# Reshaping a nanobody against a clostridial DUF1292 protein

Our target was a DUF1292 domain-containing protein from Clostridium. The site combined a helix, several strands and the loops around them.

The target sequence: MNHSEFITVYNDAGKKVELELIDVVKLGSDEYVIAGPKDSNEAYAYKAVKRSASEVEYMSIGAGAEFNRVLEKFNSQDH

The starting nanobody: QVQLQESGGGLVQPGGSLRLSCAASGTIFALHNMGWYRQAPGKERELVASILSSGLQIYAESVEGRFTISRDNVKNTLYLQMNSLKPEDTAMYYCRDLTTGSWGQGTQVTVSS

Predicted structure:
Amino acid sequence: MNHSEFITVYNDAGKKVELELIDVVKLGSDEYVIAGPKDSNEAYAYKAVKRSASEVEYMSIGAGAEFNRVLEKFNSQDH
Amino acid sequence: QVQLQESGGGLVQPGGSLRLSCAASGTIFALHNMGWYRQAPGKERELVASILSSGLQIYAESVEGRFTISRDNVKNTLYLQMNSLKPEDTAMYYCRDLTTGSWGQGTQVTVSS
């Protein structure tokens, strides 16, 4: 069953963008999402950042070791 | 064992384009997830883009809209089209088979005026 679930993320320019949620990746106590534009084969990774007990924001993580680890974990999951 | 051979690097001016290729052998390429990494002098190697066997493309946000990863499962070749190149894109670029962990030898991309 698919389900389109959309989230609002902050891109690397700090701009809010609405993206379709593809998957959730957990690394220790940190949580990330893989999300991309509707009707696209492109996706990006964002970090879930808790702002309060009930509020989460999804922030750009850029490239580097953190992105590497997220993608390596994502690749290890069944798709 | 998996063999990966990159090509297509070179010297280009800012704003220019290059297309990298990575020829794969010794594997069932169509079933594997593939990626491009880069390493600039004095920096850690970083993932730039990956493409799953399903065709899903995942990008570092720093290359959004400028780089496109693709694959040709008939030719067993991974590609990276790099447009609007900037000096900060200067690095050795490596192909990686993400399913097996194997690396290519790298191809140098230099963006300089």
């Amino acid at each position: 069953m698919n389900h389109s679930e959309f989230i609002t993320v902050y891109n690397d320019a700090g701009k809010k963008v609405e993206l379709e949620l593809i998957d959730v990746v957990k690394l220790g106590s940190d949580e990330y999402v893989i999300a991309g534009p509707k009707d696209s084969n492109e996706a990006y990774a964002y970090k879930a950042v808790k702002r309060s007990a009930s509020e989460v924001e999804y922030m750009s993580i850029g490239a580097g070791a953190e992105f590497n680890r997220v993608l390596e974990k994502f690749n290890s999951q069944d798709h | 064992q998996v063999q990966l051979q990159e090509s297509g690097g070179g010297l280009v001016q800012p704003g220019g384009s290059l297309r990298l290729s990575c020829a794969a052998s010794g594997t069932i390429f169509a079933l594997h997830n593939m990626g491009w990494y880069r390493q600039a002098p004095g920096k850690e190697r970083e993932l730039v883009a990956s493409i799953l066997s399903s065709g899903l493309q995942i990008y570092a946000e720093s290359v959004e809209g400028r780089f496109t990863i693709s694959r040709d499962n008939v030719k067993n070749t991974l590609y990276l089209q790099m447009n609007s190149l900037k000096p900060e894109d200067t690095a050795m670029y490596y192909c990686r088979d993400l399913t097996t962990g194997s690396w290519g030898q790298g191809t140098q991309v230099t963006v300089s005026s």

Every structure here, and every gain, loss or tie, was a computational estimate rather than a measurement. Residues are numbered sequentially along each chain, not by an antibody scheme.

## Ser50Tyr

We began in the nanobody's CDR2, where Ser50 only grazed the target helix at Leu71. Predicted binding after Ser50Tyr was about unchanged, and the swap was dropped.

The tyrosine lay against target Leu71, Phe74 and Asn75 and hydrogen-bonded to Asn75, but binder Leu56 lost its contact with Phe74. Perhaps gain and loss cancelled.

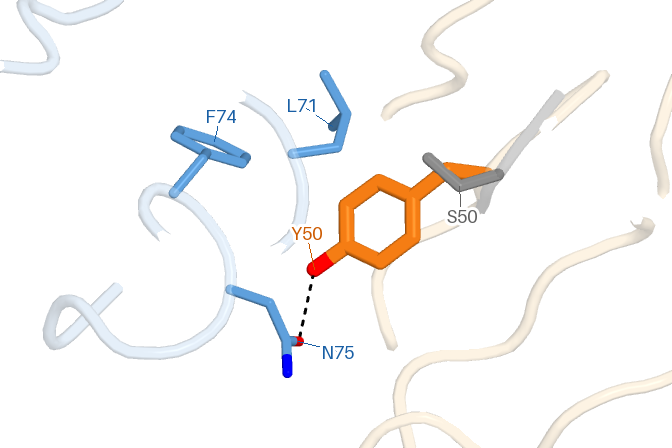
Ser50Tyr, with the old side chain gray, the new one orange, and target Leu71, Phe74 and Asn75 blue. Dashes in these pictures mark polar contacts in a single prediction; a bond that most other predictions lack is treated as absent in the text.

## Leu52Trp and Thr99Arg

Binder Leu52 rested on target Phe74 and His79, while Thr99 in CDR3 had no steady partner. Modelled together, Leu52Trp and Thr99Arg appeared to impair binding severely.

No reliable pose emerged. Tryptophan may have been too bulky, but we cannot blame either swap alone.

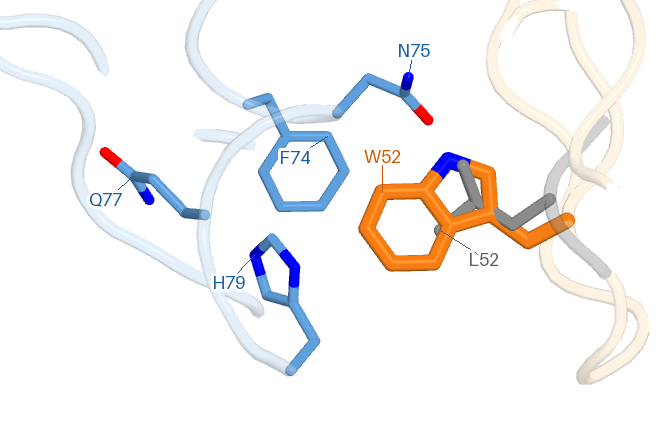
Leu52Trp beside target Phe74, Asn75 and His79.

## Ile58Val and Thr99Asn

This mutant shortened CDR2's Ile58, which sat among target Ala43, Phe67, Leu71 and Phe74, and replaced the unengaged Thr99. With Ile58Val and Thr99Asn, the starting design was predicted to be roughly matched, so it stayed.

Valine gave up both phenylalanines but reached target Tyr44, possibly in compensation. Asn99 found no lasting contact.

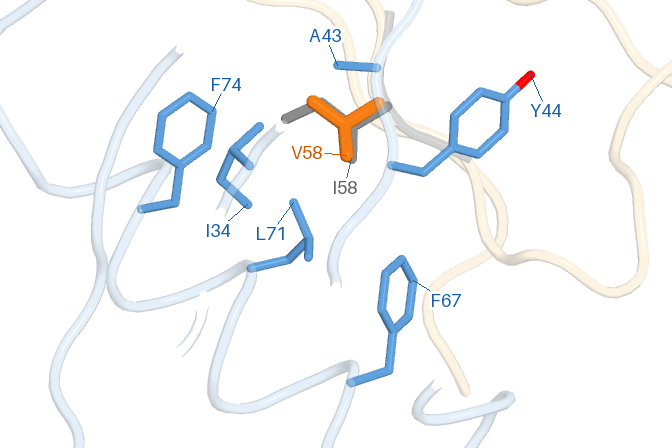
Ile58Val among target Ala43, Tyr44, Phe67, Leu71 and Phe74.

## Tyr59Lys

Tyr59 in CDR2 lay across target Glu42 and Tyr44, its backbone hydrogen-bonded to that of Ala43. Computed binding after Tyr59Lys fell sharply.

The mutant could not be placed with confidence. A flexible, charged chain was probably a poor substitute for a flat ring against this strand.

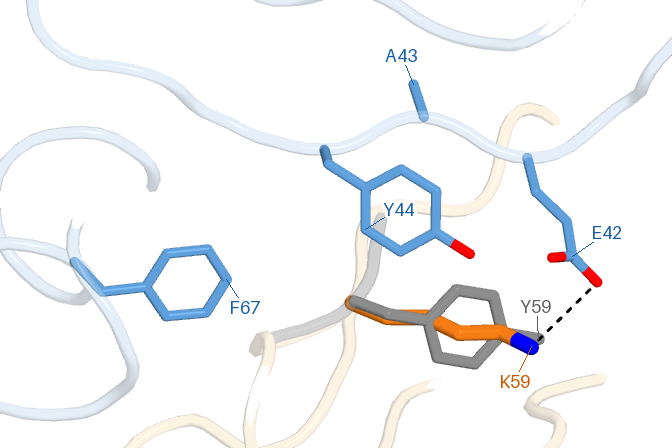
Tyr59Lys near target Glu42, Ala43 and Tyr44.

## Ser50Arg and Tyr59Phe

Ser50Arg put a long, positive side chain near target Leu71, and Tyr59Phe took the hydroxyl off the ring covering target Glu42 and Tyr44. In the model, the pair weakened binding greatly.

With no trustworthy pose, we cannot tell whether arginine crowded the helix, the hydroxyl mattered, or both.

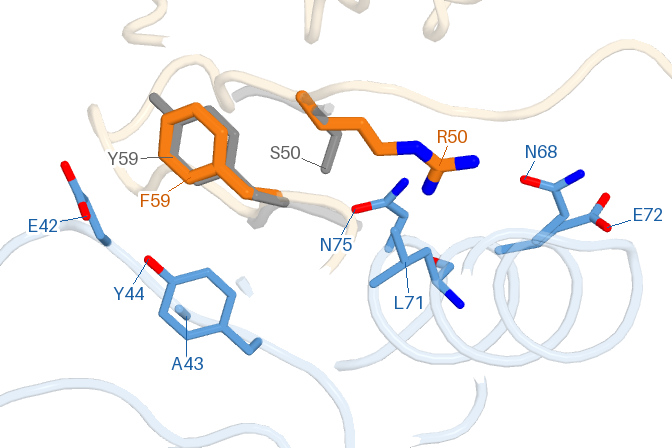
Tyr59Phe and Ser50Arg with target Glu42, Tyr44, Leu71 and Asn75.

## Gln57Tyr

In CDR2, Gln57 paired backbone to backbone with target Asn41 and Ala43 and leaned on Glu42. Against Gln57Tyr, the starting design remained the better predicted binder.

The new arrangement was uncertain, though a bulky ring might have disturbed that pairing.

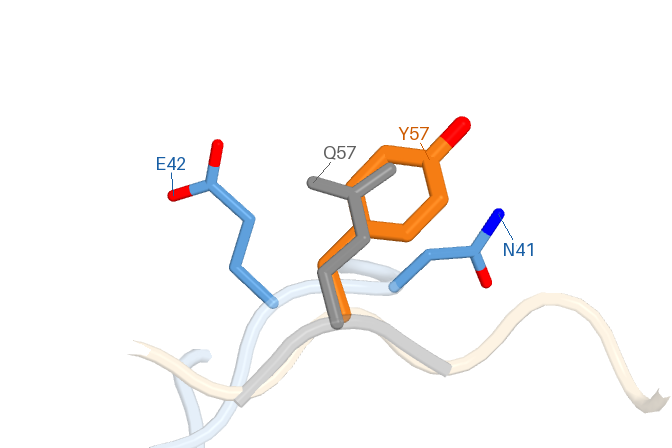
Gln57Tyr next to target Asn41 and Glu42.

## Leu56Ser

Next door, binder Leu56 bridged target Ile22 and Phe74. Expected binding after Leu56Ser was much reduced.

There was no dependable pose to inspect, but small, polar serine presumably left those hydrophobic residues uncovered.

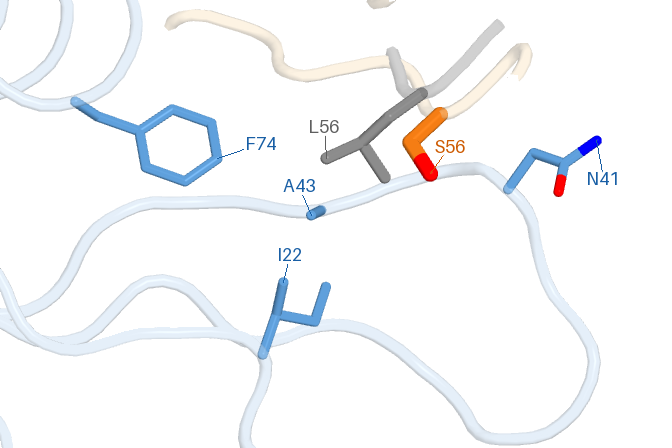
Leu56Ser facing target Ile22 and Phe74.

## Leu98Phe

Over in CDR3, Leu98 just brushed target Asn75. When Leu98Phe was modelled, it appeared to enhance binding greatly, and this mutant became the best design so far.

The ring settled against target Glu72 and Asn75, and binder Ser50 gained a hydrogen bond to Asn75. Even polar side chains offer surface for packing, and the larger, flatter residue probably reached what leucine could not.

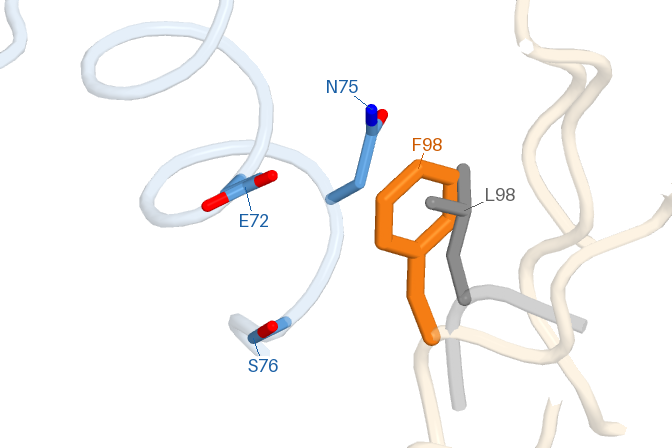
Leu98Phe alongside target Glu72, Asn75 and Ser76.

## Gly55Asn and Leu56Ile

Back in CDR2, Gly55 skimmed target Asn41, and Leu56 still spanned target Ile22 and Phe74. Predicted binding after Gly55Asn and Leu56Ile dropped far below that of the Phe98 design.

Asn55 added little contact, Ile56 lost Phe74, and binder Tyr59 lost its backbone bond to target Ala43. Either removing glycine's flexibility or branching closer to the backbone could have strained this segment.

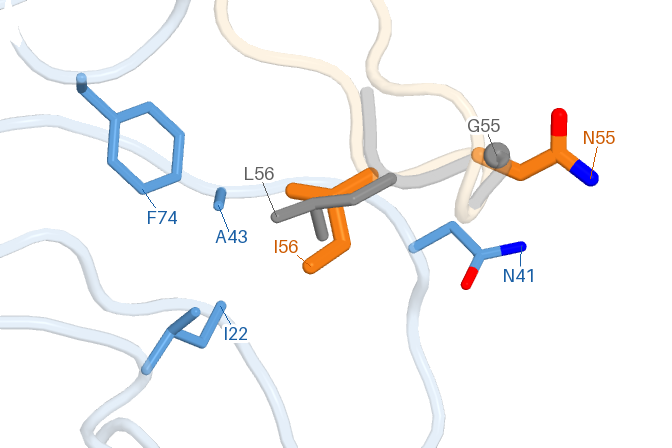
Leu56Ile and Gly55Asn near target Ile22, Asn41, Ala43 and Phe74.

## Leu56Phe

Leu56Phe enlarged that same bridge between target Ile22 and Phe74. The best design so far was predicted to remain the stronger binder.

The ring touched target Ile22, Asn41 and Ala43 but missed Phe74. Leucine's shape, beyond its hydrophobicity, seemed to matter.

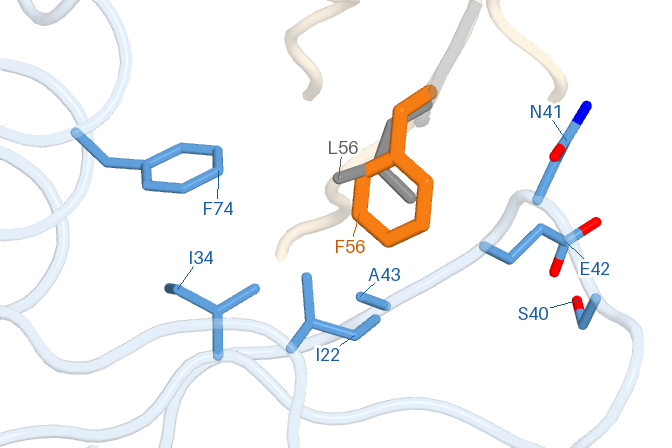
Leu56Phe amid target Ile22, Asn41, Ala43 and Phe74.

## Ala30Ser

Ala30 in CDR1 made no consistent contact with the target. Modelling Ala30Ser left binding essentially unaffected, and the swap was not kept.

Serine found no partner either, which probably explains the tie.

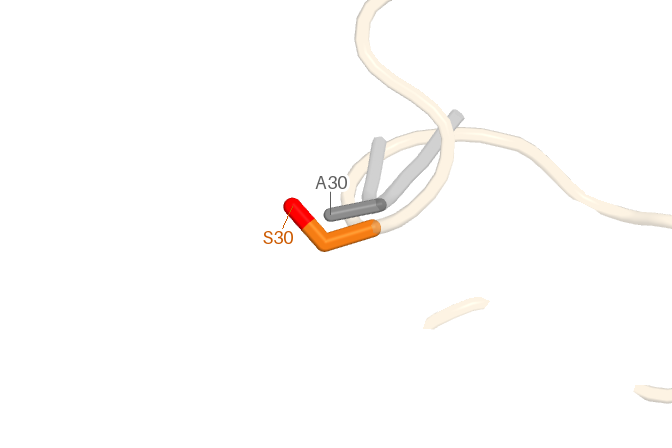
Ala30Ser, with no target residue close enough to draw.

## Ile28Gly and Ser54Asn

Neither Ile28 in CDR1 nor Ser54 in CDR2 steadily touched the target. With Ile28Gly and Ser54Asn, the best design so far was predicted to be outperformed, and both swaps were carried forward.

Gly28 remained unengaged, and Asn54 merely grazed target His79. These contacts did not explain the gain.

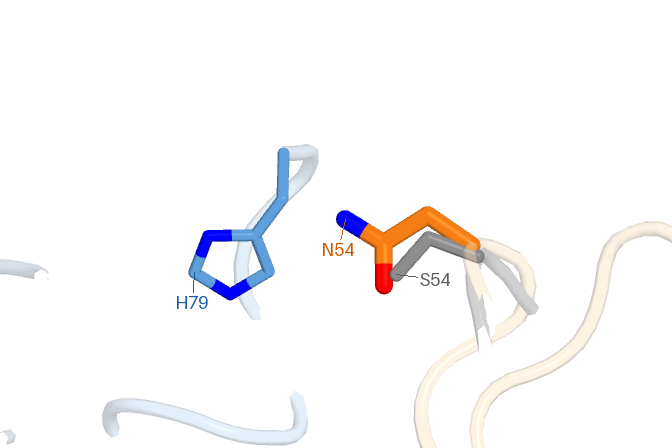
Ser54Asn beside target His79.

## Leu52Asn and Gln57Glu

Binder Leu52 now lay on target Phe74, Asn75 and His79, while Gln57 held its backbone bonds to target Asn41 and Ala43. Computed binding after Leu52Asn and Gln57Glu improved, and both were kept.

Asn52 touched the same three residues only lightly. Glu57 preserved the pairing and added packing against Asn41, and binder Ile58 picked up target Ile34 and Tyr44. The segment may have seated better, though this mutant alone could not divide the credit.

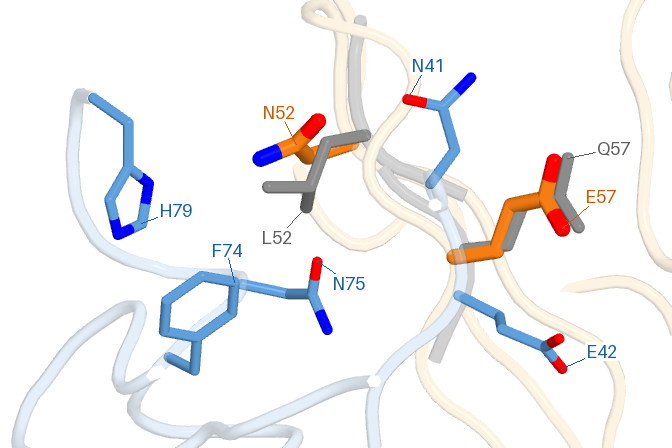
Gln57Glu and Leu52Asn with target Asn41, Glu42, Phe74, Asn75 and His79.

## Glu57Lys and Tyr59Ile

Glu57Lys reversed the charge beside target Asn41, and Tyr59Ile removed the ring over target Glu42 and Tyr44. The modelled pair appeared to damage binding badly.

The backbone bonds survived, and Lys57 touched both Asn41 and Glu42, but Ile59 lost Glu42. Any attraction between lysine and that glutamate was apparently insufficient.

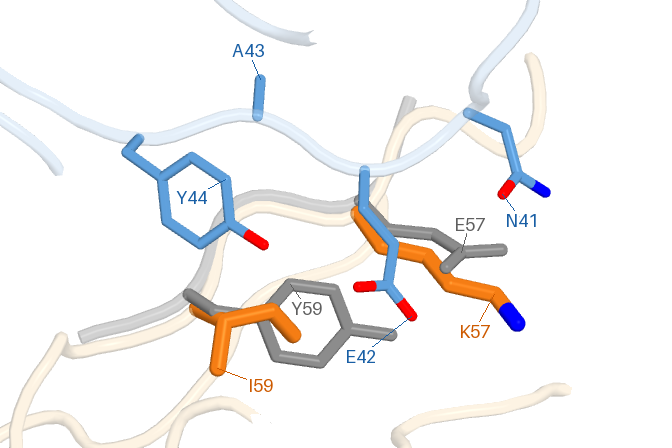
Glu57Lys and Tyr59Ile along target Asn41, Glu42, Ala43 and Tyr44.

## Asn33His and Ser50Asn

Asn33 in CDR1 and Ser50 in CDR2 both hydrogen-bonded to target Asn75, with Asn33 using the target's backbone. Against Asn33His and Ser50Asn, the best design so far was expected to bind better.

Asn50 kept its bond and added contact with target Leu71. His33 still touched Asn75 but no longer bonded to it, a plausible cause of the decline.

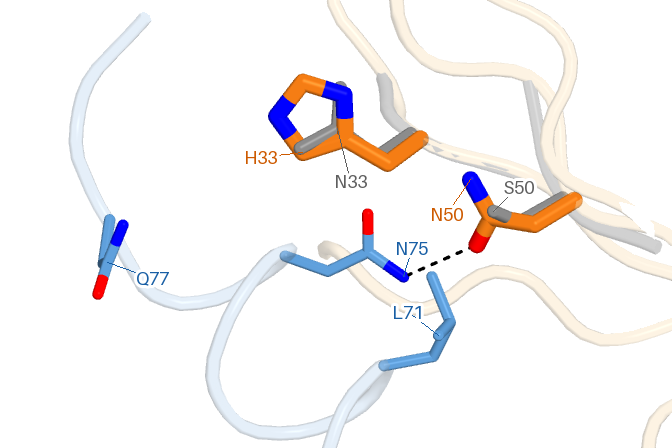
Asn33His and Ser50Asn around target Leu71, Asn75 and Gln77.

## Glu57Gln

This swap restored the binder's original glutamine where glutamate had nestled against target Asn41. Predicted binding after Glu57Gln was reduced, so here we could credit glutamate itself.

Glutamine kept the backbone pairing but shifted its packing to target Glu42, and binder Glu61 lost a hydrogen bond to the backbone of target Asp12. With acidic Glu42 nearby, positioning seemed a likelier reason than charge attraction.

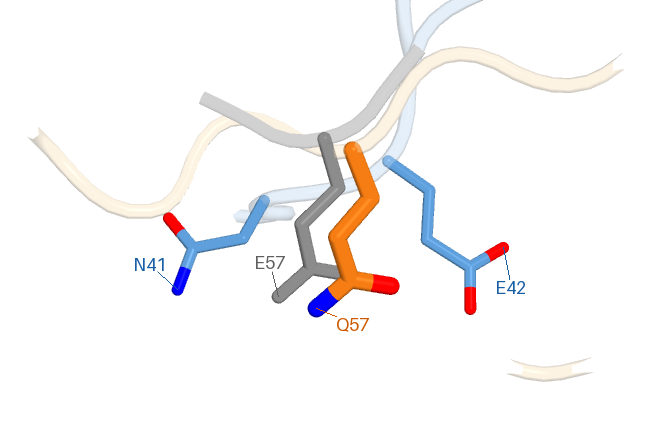
Glu57Gln beside target Asn41 and Glu42.

## Ile58Val and Tyr59His

Binder Ile58 now contacted target Ile34, Ala43, Tyr44, Leu71 and Phe74, and Tyr59 still covered target Glu42 and Tyr44. Modelled together, Ile58Val and Tyr59His appeared to impair binding.

Valine lost Ile34 and Phe74 while gaining target Phe67, and histidine kept tyrosine's partners. Valine's earlier tolerance cast suspicion on the smaller ring, but that had been in a different background.

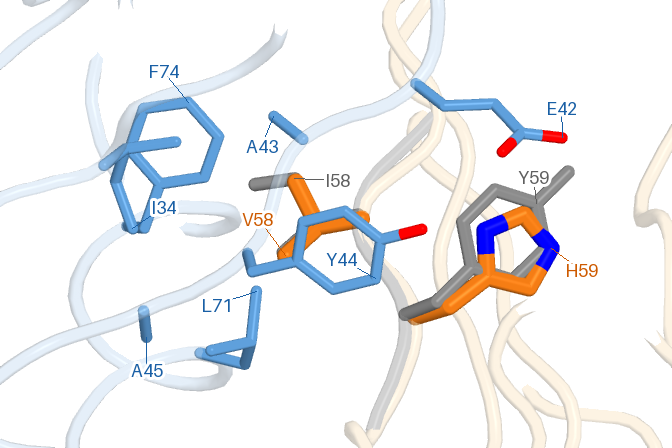
Ile58Val and Tyr59His among target Ile34, Glu42, Tyr44, Leu71 and Phe74.

## What this target wants from a binder

The best design overall carried Ile28Gly, Leu52Asn, Ser54Asn, Gln57Glu and Leu98Phe. It had a confidently modelled interface and was predicted to bind far better than the start.

Its sequence: QVQLQESGGGLVQPGGSLRLSCAASGTGFALHNMGWYRQAPGKERELVASINSNGLEIYAESVEGRFTISRDNVKNTLYLQMNSLKPEDTAMYYCRDFTTGSWGQGTQVTVSS

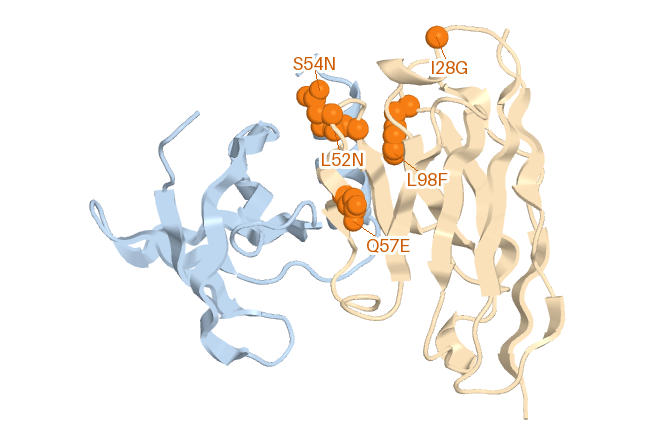
The final complex, with the target pale blue, the binder pale orange and the changed side chains as orange spheres.

The predictions favored a CDR2 whose backbone paired with target Asn41 and Ala43. Along it, they preferred leucine at 56 to span target Ile22 and Phe74, glutamate at 57, a branched hydrophobic residue at 58, and tyrosine at 59 over target Glu42 and Tyr44.

At the target helix, they favored an aromatic ring at binder position 98, with compact, polar Asn33 and Ser50 bonding to target Asn75. Untested contacts completed that face: binder Leu47 lay on target Phe67 and Leu71, and binder Arg96 formed a salt bridge with target Glu72.

The predictions argued against shrinking or enlarging binder Leu56, putting a bulky ring at 57, or replacing Tyr59, although most swaps at 59 came with a second change. They also gave no reward for new contacts as such, so a gain in one place should be weighed against what it displaces in another.